Biochemist: The standout feature of this site is a tryptophan on a strand with a free edge, in an ATP-binding protein from Actinomycetes. Structures and binding effects alike are calculated here, not measured. The sequences are:
Target: MVRREAAARVEQELSLGRHRPSLSEVRRWARVQLAAEPPECVDDVLLVVNELVSNAYRYTADPSRLRLASTRDGIRVEVVHDARTRQVARHSTASPRKGGGLMLVARLADRWGVDRRHGGTTVWADIPRAS
Starting binder: MSVLLVRMKDGRVEIEIRNEKGKVLYRIEGDAKELDDVLYAQYREIMESESEEDFKRRLRELARKLEEKAKSSGSSIKVSSVGEVEEEEEEEEE

In silico complex, binder last:
């Protein structure tokens, strides 16, 4: 028997491929997907989305997808990069040290990581709904 | 080495590097203030990897740099190696 998990409220995906929406457009899309979530959680998720998507735009010419999944414990944010086709894009560094963005993810997420077990690269973060 | 996992709680960080089967090969624990610059710098290199082999090499470099940091920090950073010995012995064939 397959156990029914009622964890995922909404699993939504936004293409970040050839036509790259602005970060404002990405945040607006994410806010719609999170309309039923607590405002503090929404704020945290939007900050993480902004950072992970901005990193994707910086490090790949063709990032694939942003995915949001609601679980019992919080919100999983994933940016999935298919096949390695990108050039190194260090020329986009407006600031010498970019520690603030990843440190922000580290402060807001219980866990985050990079997973390359499936041929592409997934950068993910779990944002707790409480605390 | 296919997975980097980072947990953050109360100013402490736990970093795990795992193989493709999910087995933990390295575990590093310490204060975030002592590990953030290494972690952030190597994260950029890891995200710029061009192949699975390049990704593995960059994760090994992360582990090496964290070990160096642990030596310079005394006992405030703990590093454990698990399972890497078996895979390293097999990889010496070339």
């Amino acid at each position: 028997m397959v156990r029914r998990e009622a964890a995922a409220r909404v699993e939504q995906e936004l293409s970040l491929g050839r036509h790259r929406p602005s970060l404002s457009e990405v945040r607006r899309w994410a806010r719609v997907q999170l309309a039923a979530e607590p405002p503090e959680c929404v704020d945290d998720v939007l900050l993480v989305v902004n950072e992970l998507v901005s990193n994707a735009y910086r490090y790949t010419a063709d990032p694939s997808r942003l995915r949001l999944a609601s679980t019992r414990d919080g919100i999983r944010v994933e940016v999935v990069h298919d096949a390695r086709t990108r050039q190194v894009a260090r020329h986009s560094t407006a600031s010498p040290r970019k520690g603030g963005g990843l440190m922000l993810v580290a402060r807001l997420a219980d866990r985050w990581g990079v997973d390359r077990r499936h041929g592409g690269t997934t950068v993910w973060a779990d944002i707790p709904r409480a605390s | 080495m296919s997975v980097l996992l980072v947990r953050m709680k109360d100013g402490r960080v736990e970093i795990e590097i795992r193989n493709e089967k999910g087995k933990v090969l390295y575990r590093i624990e310490g204060d975030a203030k002592e590990l953030d610059d290494v972690l952030y710098a190597q994260y950029r290199e890891i995200m710029e990897s061009e192949s699975e082999e390049d990704f593995k090499r960059r994760l090994r470099e992360l582990a090496r740099k964290l070990e160096e940091k642990a030596k310079s920090s005394g006992s405030s950073i703990k590093v454990s190696s698990v399972g890497e010995v078996e895979e390293e012995e097999e990889e010496e064939e070339e």
That tryptophan is W112. How does this 94-residue minibinder meet it?

Structural biologist: The binder's first strand runs alongside the target strand from D110 to R116, in the opposite direction. Backbone pairs with backbone: binder S2 with R116, L4 with V114, V6 with W112, M8 with D110. From the binder's first helix, L39 and Y43 rest on W112, and Y43 also reaches L102 and V114. M47, one turn along, covers Y59, V114, T121 and V123. So the target offers a greasy patch with arginines R111, R116 and R117 around it. This design is the first template, replaced only when a mutant is predicted to bind more tightly.

Biochemist: Take the strand first, with S2→T and L4→A. S2 pairs with target R116 and rests against R117, while L4 pairs with V114 and covers it. What happens?

Structural biologist: Predicted affinity decreases, so the template stays. T2 only grazes V114, D115 and R116, and its pairing is gone. A4 keeps the backbone bond to V114 but no longer covers it. Further off, M8 loses its pairing with D110 and L39 its contact with W112. Alanine's small side chain probably leaves V114 exposed, though the two substitutions can't be separated.

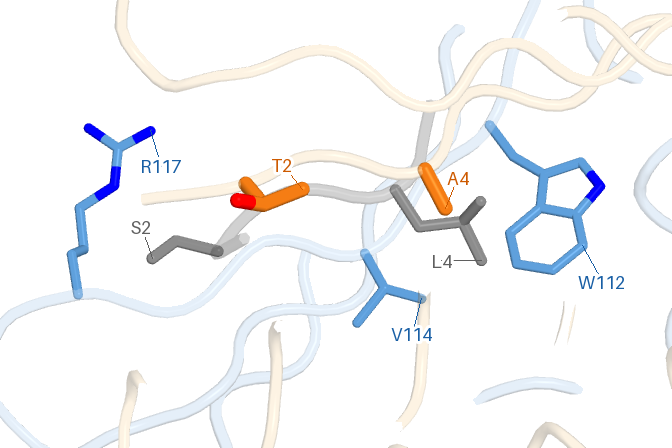
Close-up of S2→T and L4→A with target residues W112, V114 and R117; the old side chain is gray, the new one orange and the target's residues blue. Throughout, dashed lines are the polar contacts of just the one model drawn; the discussion ignores those that don't recur across predictions.

Biochemist: Now the helix: L39→M and Y43→F. L39 lies against target W112, and Y43 touches L102, W112 and V114. Does the pair matter?

Structural biologist: Hardly; predicted affinity is about the same, and the template is kept. M39 makes no lasting contact with the target, and F43 holds on to W112 alone. Phenylalanine keeps the aromatic ring, which may be most of what position 43 supplies.

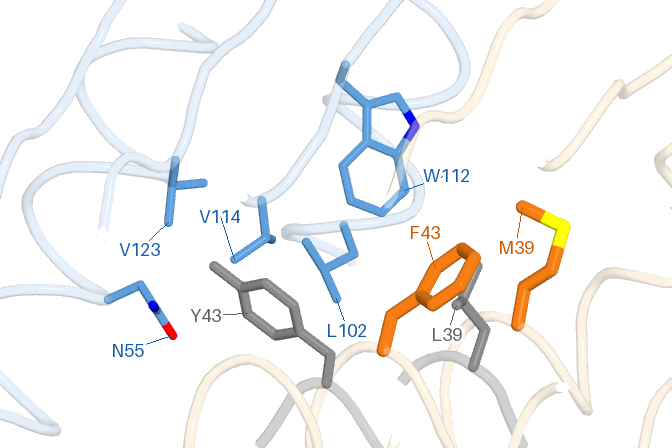
Close-up of Y43→F and L39→M with target residues N55, L102, W112, V114 and V123.

Biochemist: Next come V6→T, in the middle of the strand, and E48→D, near the end of the first helix. V6 pairs with W112 and rests on it; E48 lies against target Y59. How does this mutant fare?

Structural biologist: The modelled interface deteriorates, and the template is unchanged. The binder shifts on the target. T6 merely brushes D110 and R111, while D48 forms a salt bridge with target R90. S2 also loses its pairing with R116. The new salt bridge apparently doesn't make up for the contact lost at W112.

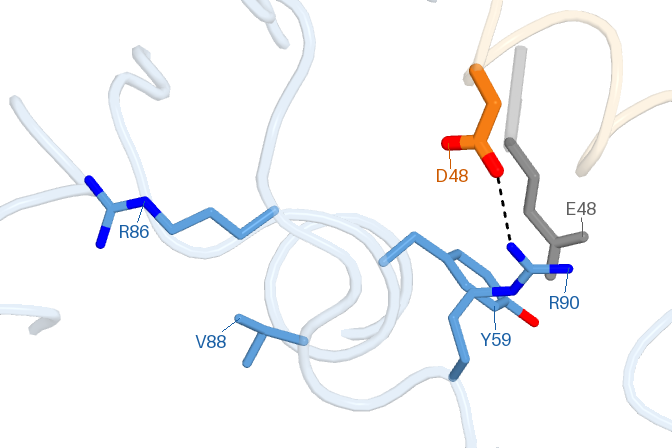
Close-up of E48→D with target residues Y59, R86, V88 and R90.

Biochemist: Consider L39→K with E52→I. L39 rests on W112, and E52, in the second helix, only skims target R116.

Structural biologist: This mutant is predicted to bind more weakly and is set aside. K39 finds no lasting partner on the target. I52 does settle against R116, and binder S49 gains a hydrogen bond to the same arginine, but M8 loses A106. A charged lysine is probably a poor stand-in for leucine beside W112.

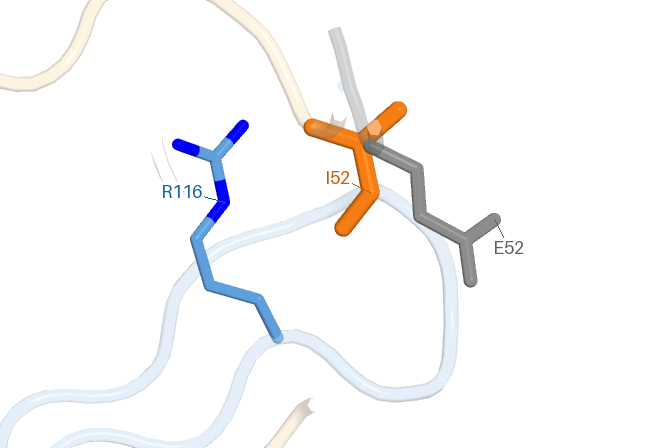
Close-up of E52→I with target residue R116.

Biochemist: What about L4→I and Y43→T? L4 pairs with V114 and covers it; Y43 touches L102, W112 and V114.

Structural biologist: Predicted affinity falls, leaving the template as it was. I4 keeps the backbone bond but not the side-chain contact with V114. T43 just grazes W112 and V114, and L102 is lost. The strand also loosens, with S2 and M8 giving up their pairing to R116 and D110. Threonine is likely too small to replace an aromatic ring here.

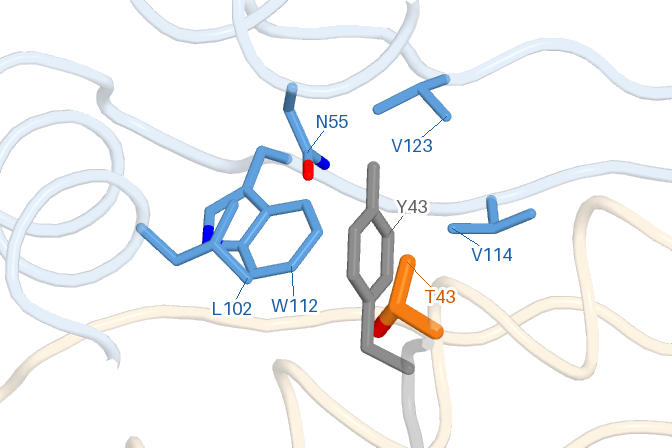
Close-up of Y43→T with target residues N55, L102, W112, V114 and V123.

Biochemist: Let's move to the rim, with D36→L in the first helix and E50→D in the loop after it. D36 skims target M103, and E50 skims R116.

Structural biologist: Predicted affinity rises, and both substitutions enter the template. L36 now rests firmly on M103, while D50 brushes R86 and R116. There are losses too: V3 leaves R117 and E48 leaves Y59. Leucine probably suits a methionine better than a charged aspartate does, but the share owed to E50→D is unknown.

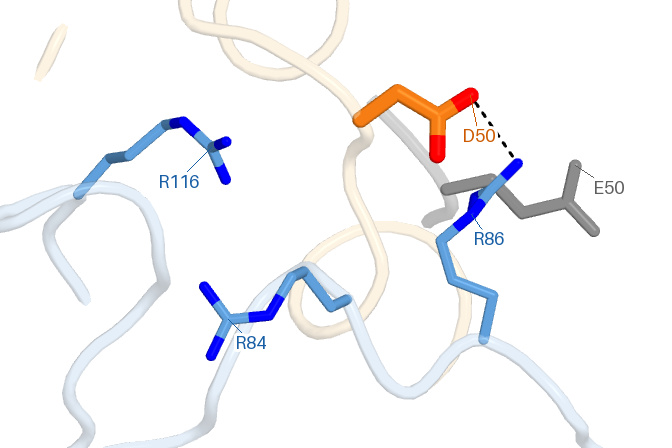
Close-up of E50→D with target residues R84, R86 and R116.

Biochemist: On that new template, try I46→T and M47→A. I46 has no lasting contact with the target. M47 lies against H81, V114, T121 and V123.

Structural biologist: The mutant is predicted to bind more weakly and goes no further. T46 is as detached as I46 was, and A47 touches nothing steadily. V3 regains R117 and E48 regains Y59, without rescuing the result. The likeliest loss is methionine's long, greasy side chain, which alanine can't replace.

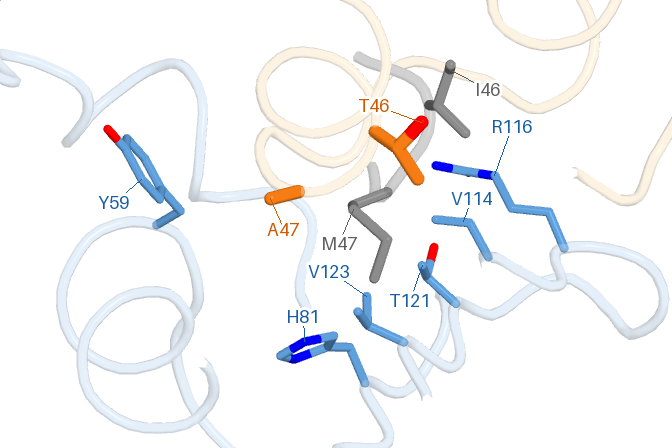
Close-up of M47→A and I46→T with target residues Y59, H81, V114, R116, T121 and V123.

Biochemist: Then L36→I, against target M103, together with F55→L in the second helix, where F55 rests on V114 and R116.

Structural biologist: Predicted affinity decreases sharply, so L36 and F55 remain. I36 still sits on M103, but L55 only brushes R116 and misses V114. L4 and M47 lose their contact with V114 as well. Since the contact at 36 survives, the missing aromatic ring at 55 is the likelier culprit, though no mutant tests it alone.

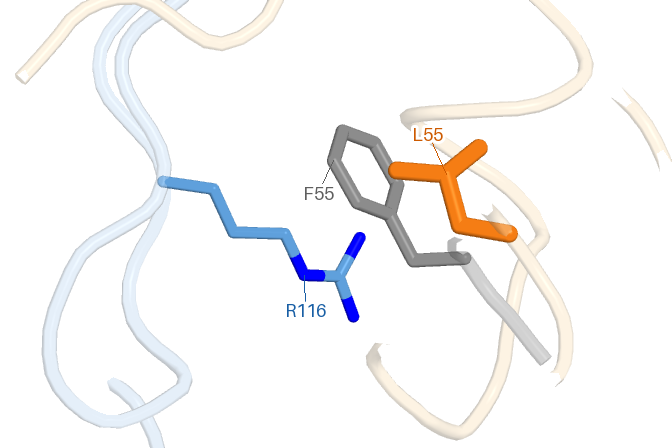
Close-up of F55→L with target residue R116, the old binder laid onto the new pose.

Biochemist: At the far end of the strand comes M8→T, paired with E52→M in the second helix. M8 rests on target A106, and E52 skims R116.

Structural biologist: The modelled interface improves, and the template takes on T8 and M52. T8's side chain hydrogen-bonds to the backbone of A106, and its own backbone pairs with D110. M52 lies against R116, while S2 and V3 both touch R117. Threonine probably helps by offering a hydrogen bond that methionine's side chain doesn't, but M52 may contribute too.

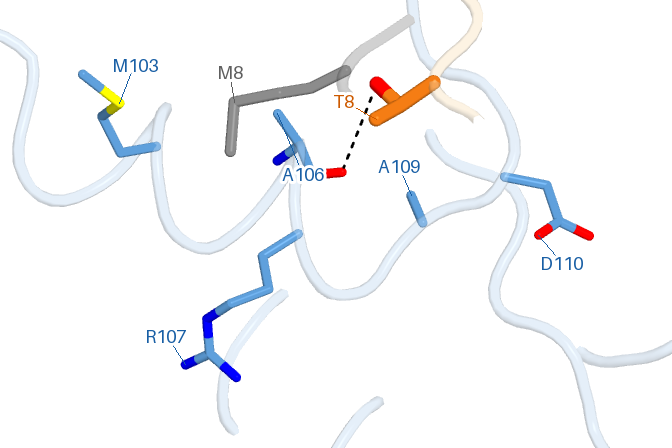
Close-up of M8→T with target residues M103, A106, R107, A109 and D110.

Biochemist: Two charged residues go next: R7→M and E48→I. R7 lies along target R111, and E48 lightly touches Y59 and Q87.

Structural biologist: Predicted affinity falls, and the template holds. Locally little looks amiss: M7 still lies on R111, and I48 makes fuller contact with Y59. Elsewhere, S2 and V3 leave R117 and M47 leaves V114. The contacts at the two changed positions don't explain the result.

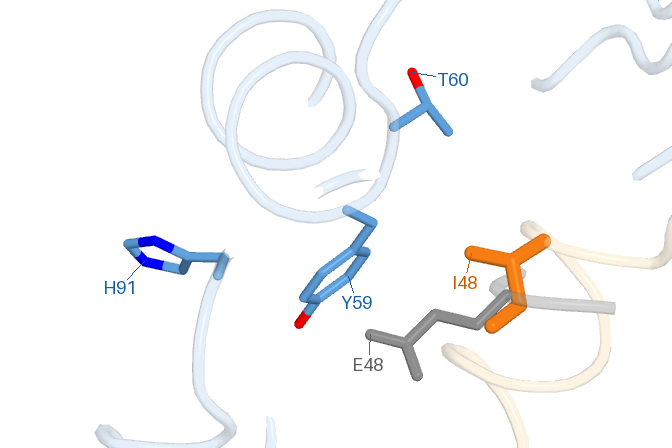
Close-up of E48→I with target residues Y59, T60 and H91.

Biochemist: Back in the strand, L4→K and L5→A. L4 pairs with V114 and covers it; L5, its neighbor, rests on target W124.

Structural biologist: This mutant is predicted to bind more weakly, so both leucines stay. The strand appears to slip by one residue: M1 now pairs with R116, V3 with V114 and A5 with W112. K4 lies against W124, close to R111, which carries the same charge. That positive charge is a plausible source of trouble, but losing L5 may matter just as much.

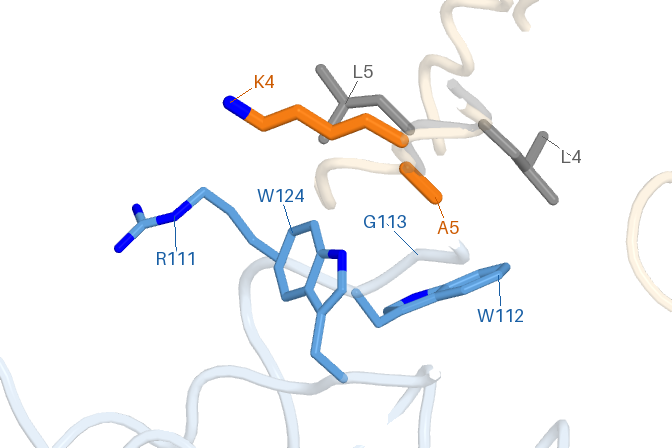
Close-up of L4→K and L5→A with target residues R111, W112, G113 and W124, the old binder laid onto the new pose.

Biochemist: Now two serines, V3→S and Y40→S. V3 touches target R117 from the strand, and Y40 touches G99 and L102 from the helix.

Structural biologist: Predicted affinity increases, and both serines join the template. S3 now rests against D115, and S40 only grazes G99 and L102. Binder K33 gains M103 and M52 gains R117, though S2 loses R117. Polar serine may suit charged D115, but the contacts don't show why giving up Y40's would help, or which substitution counts.

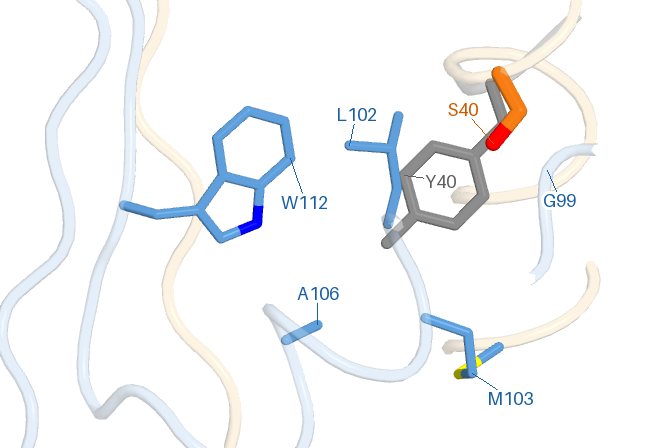
Close-up of Y40→S with target residues G99, L102, M103, A106 and W112.

Biochemist: With that template, consider V6→A and Y43→W. V6 pairs with W112 and rests on it; Y43 touches Y59, L102 and W112.

Structural biologist: The modelled interface deteriorates, and the template is retained. A6 keeps both its pairing and its contact with W112. W43 reaches L102, W112, V114 and V123 but leaves Y59. Meanwhile L4 loses V114 and T8 its pairing with D110. The bulkier ring may disturb the strand, although the smaller side chain at 6 could also be to blame.

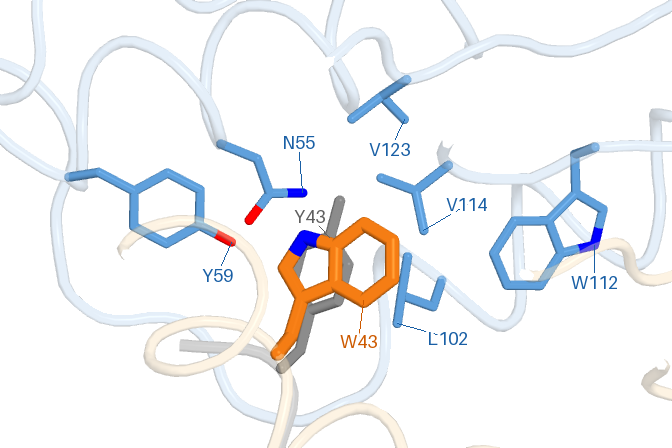
Close-up of Y43→W with target residues N55, Y59, L102, W112, V114 and V123.

Biochemist: What if the strand turns greasier, with S3→L and T8→L? S3 lies against D115. T8 hydrogen-bonds through its side chain to the backbone of A106, touches A106 and pairs with D110.

Structural biologist: Predicted affinity falls steeply, so S3 and T8 stay. L3 reaches D115 and W124, and L8 sits on A106 and R107, but both of T8's hydrogen bonds disappear. K33, M47 and M52 lose contacts too. Leucine's side chain can't form hydrogen bonds, which probably accounts for part of the drop.

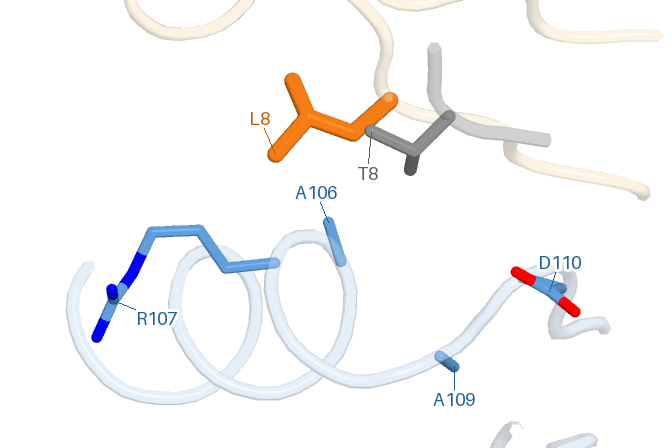
Close-up of T8→L with target residues A106, R107, A109 and D110.

Biochemist: Next are S2→V and L4→R. S2 pairs with R116; L4 pairs with V114 and covers it.

Structural biologist: The mutant is predicted to bind far more weakly, and the template is untouched. The model finds no dependable placement for this binder, so there are no new contacts to interpret. A charged arginine facing V114, on a surface already rich in arginine, is a likely cause, but S2→V can't be excluded.

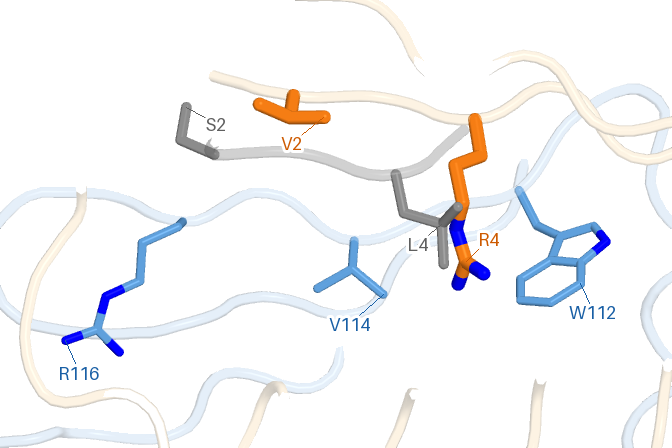
Close-up of L4→R and S2→V with target residues W112, V114 and R116.

Biochemist: Then L5→F and Y43→Q. L5 rests on W124, and Y43 touches Y59, L102 and W112.

Structural biologist: A large decrease in predicted affinity, and neither is kept. The binder shifts. F5 contacts R111 and W124, while the side chain of Q43 hydrogen-bonds to the backbone of L102 but abandons Y59 and W112. T8 loses A106, and L4 moves from V114 to W112. Polar glutamine likely can't replace the aromatic ring against W112.

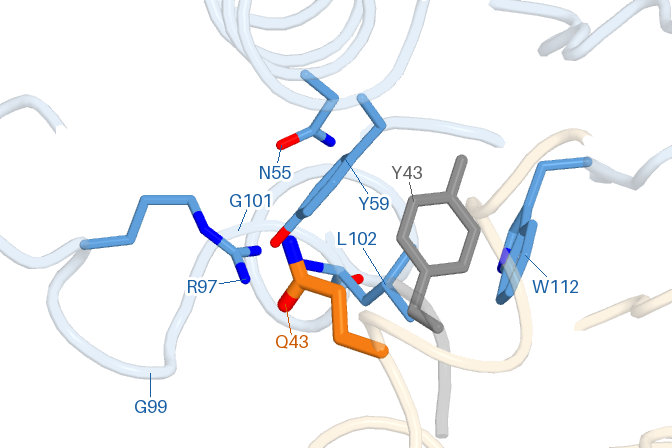
Close-up of Y43→Q with target residues N55, Y59, R97, G99, G101, L102 and W112.

Biochemist: And L39→R with S49→D? L39 rests on W112, and S49, in the loop, hydrogen-bonds to target R116.

Structural biologist: Predicted affinity drops heavily, and the template remains. R39 has no lasting contact with the target. D49 still bonds to R116, now through its backbone. L4 loses V114, and T8 loses A106. A charged side chain again seems ill-suited beside W112, though D49 may share the blame.

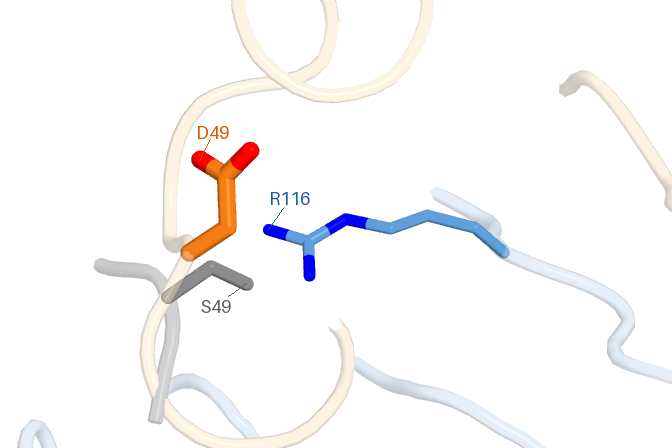
Close-up of S49→D with target residue R116.

Biochemist: Finally, Y43→F returns on this template, joined by D50→S. Y43 touches Y59, L102 and W112; D50 skims R86 and R116.

Structural biologist: Predicted affinity is essentially unchanged, so the template stands. F43 touches L102, W112, V114 and V123 in place of Y59, and S50 grazes R116. The preserved ring probably explains why so little changes.

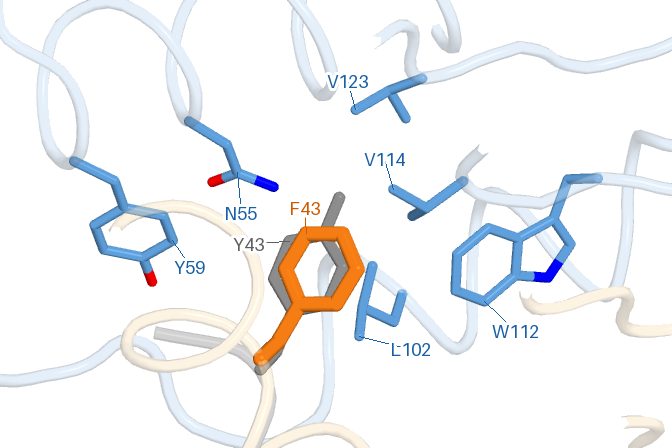
Close-up of Y43→F with target residues N55, Y59, L102, W112, V114 and V123.

Biochemist: So which design comes out best?

Structural biologist: The template as it now stands, with V3→S, M8→T, D36→L, Y40→S, E50→D and E52→M. It is predicted to bind far more tightly than the starting binder, and its modelled placement is a confident one.
Final design: MSSLLVRTKDGRVEIEIRNEKGKVLYRIEGDAKELLDVLSAQYREIMESDSMEDFKRRLRELARKLEEKAKSSGSSIKVSSVGEVEEEEEEEEE

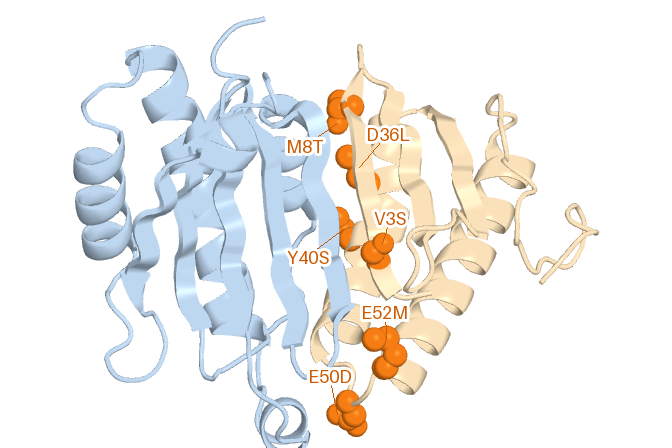
The whole final complex, target pale blue and binder pale orange, with the side chains that differ from the start as orange spheres.

Biochemist: What does this target want from a binder, then?

Structural biologist: The predictions favor a strand that pairs with the target from D110 to R116 and a helix that covers W112. In the strand, keep leucine at 4 over V114: alanine, isoleucine, lysine and arginine all came in weaker mutants, each with a partner. Leucine at 5, against W124, and valine at 6, against W112, also look worth keeping. At 8, threonine is favored, and leucine there came with a steep loss. Serine at 3 is favored too, less certainly.

In the helix, position 43 wants an aromatic ring of moderate size. Tyrosine and phenylalanine score alike, threonine and glutamine do worse, and tryptophan lost alongside V6→A. Position 39 should stay uncharged and greasy: methionine was tolerated, while lysine and arginine came with losses. Leucine at 36 for M103, methionine at 47 for the patch around V114, and phenylalanine at 55 complete the greasy cover.

Around R116, methionine at 52 sits in the best design, yet isoleucine there didn't rescue L39→K, so its value is unsettled. Above all, avoid positive charge facing V114 or W112, and avoid trading strand pairing for a new contact at the rim. Nearly every lesson rests on paired substitutions, so testing them singly is the natural next step.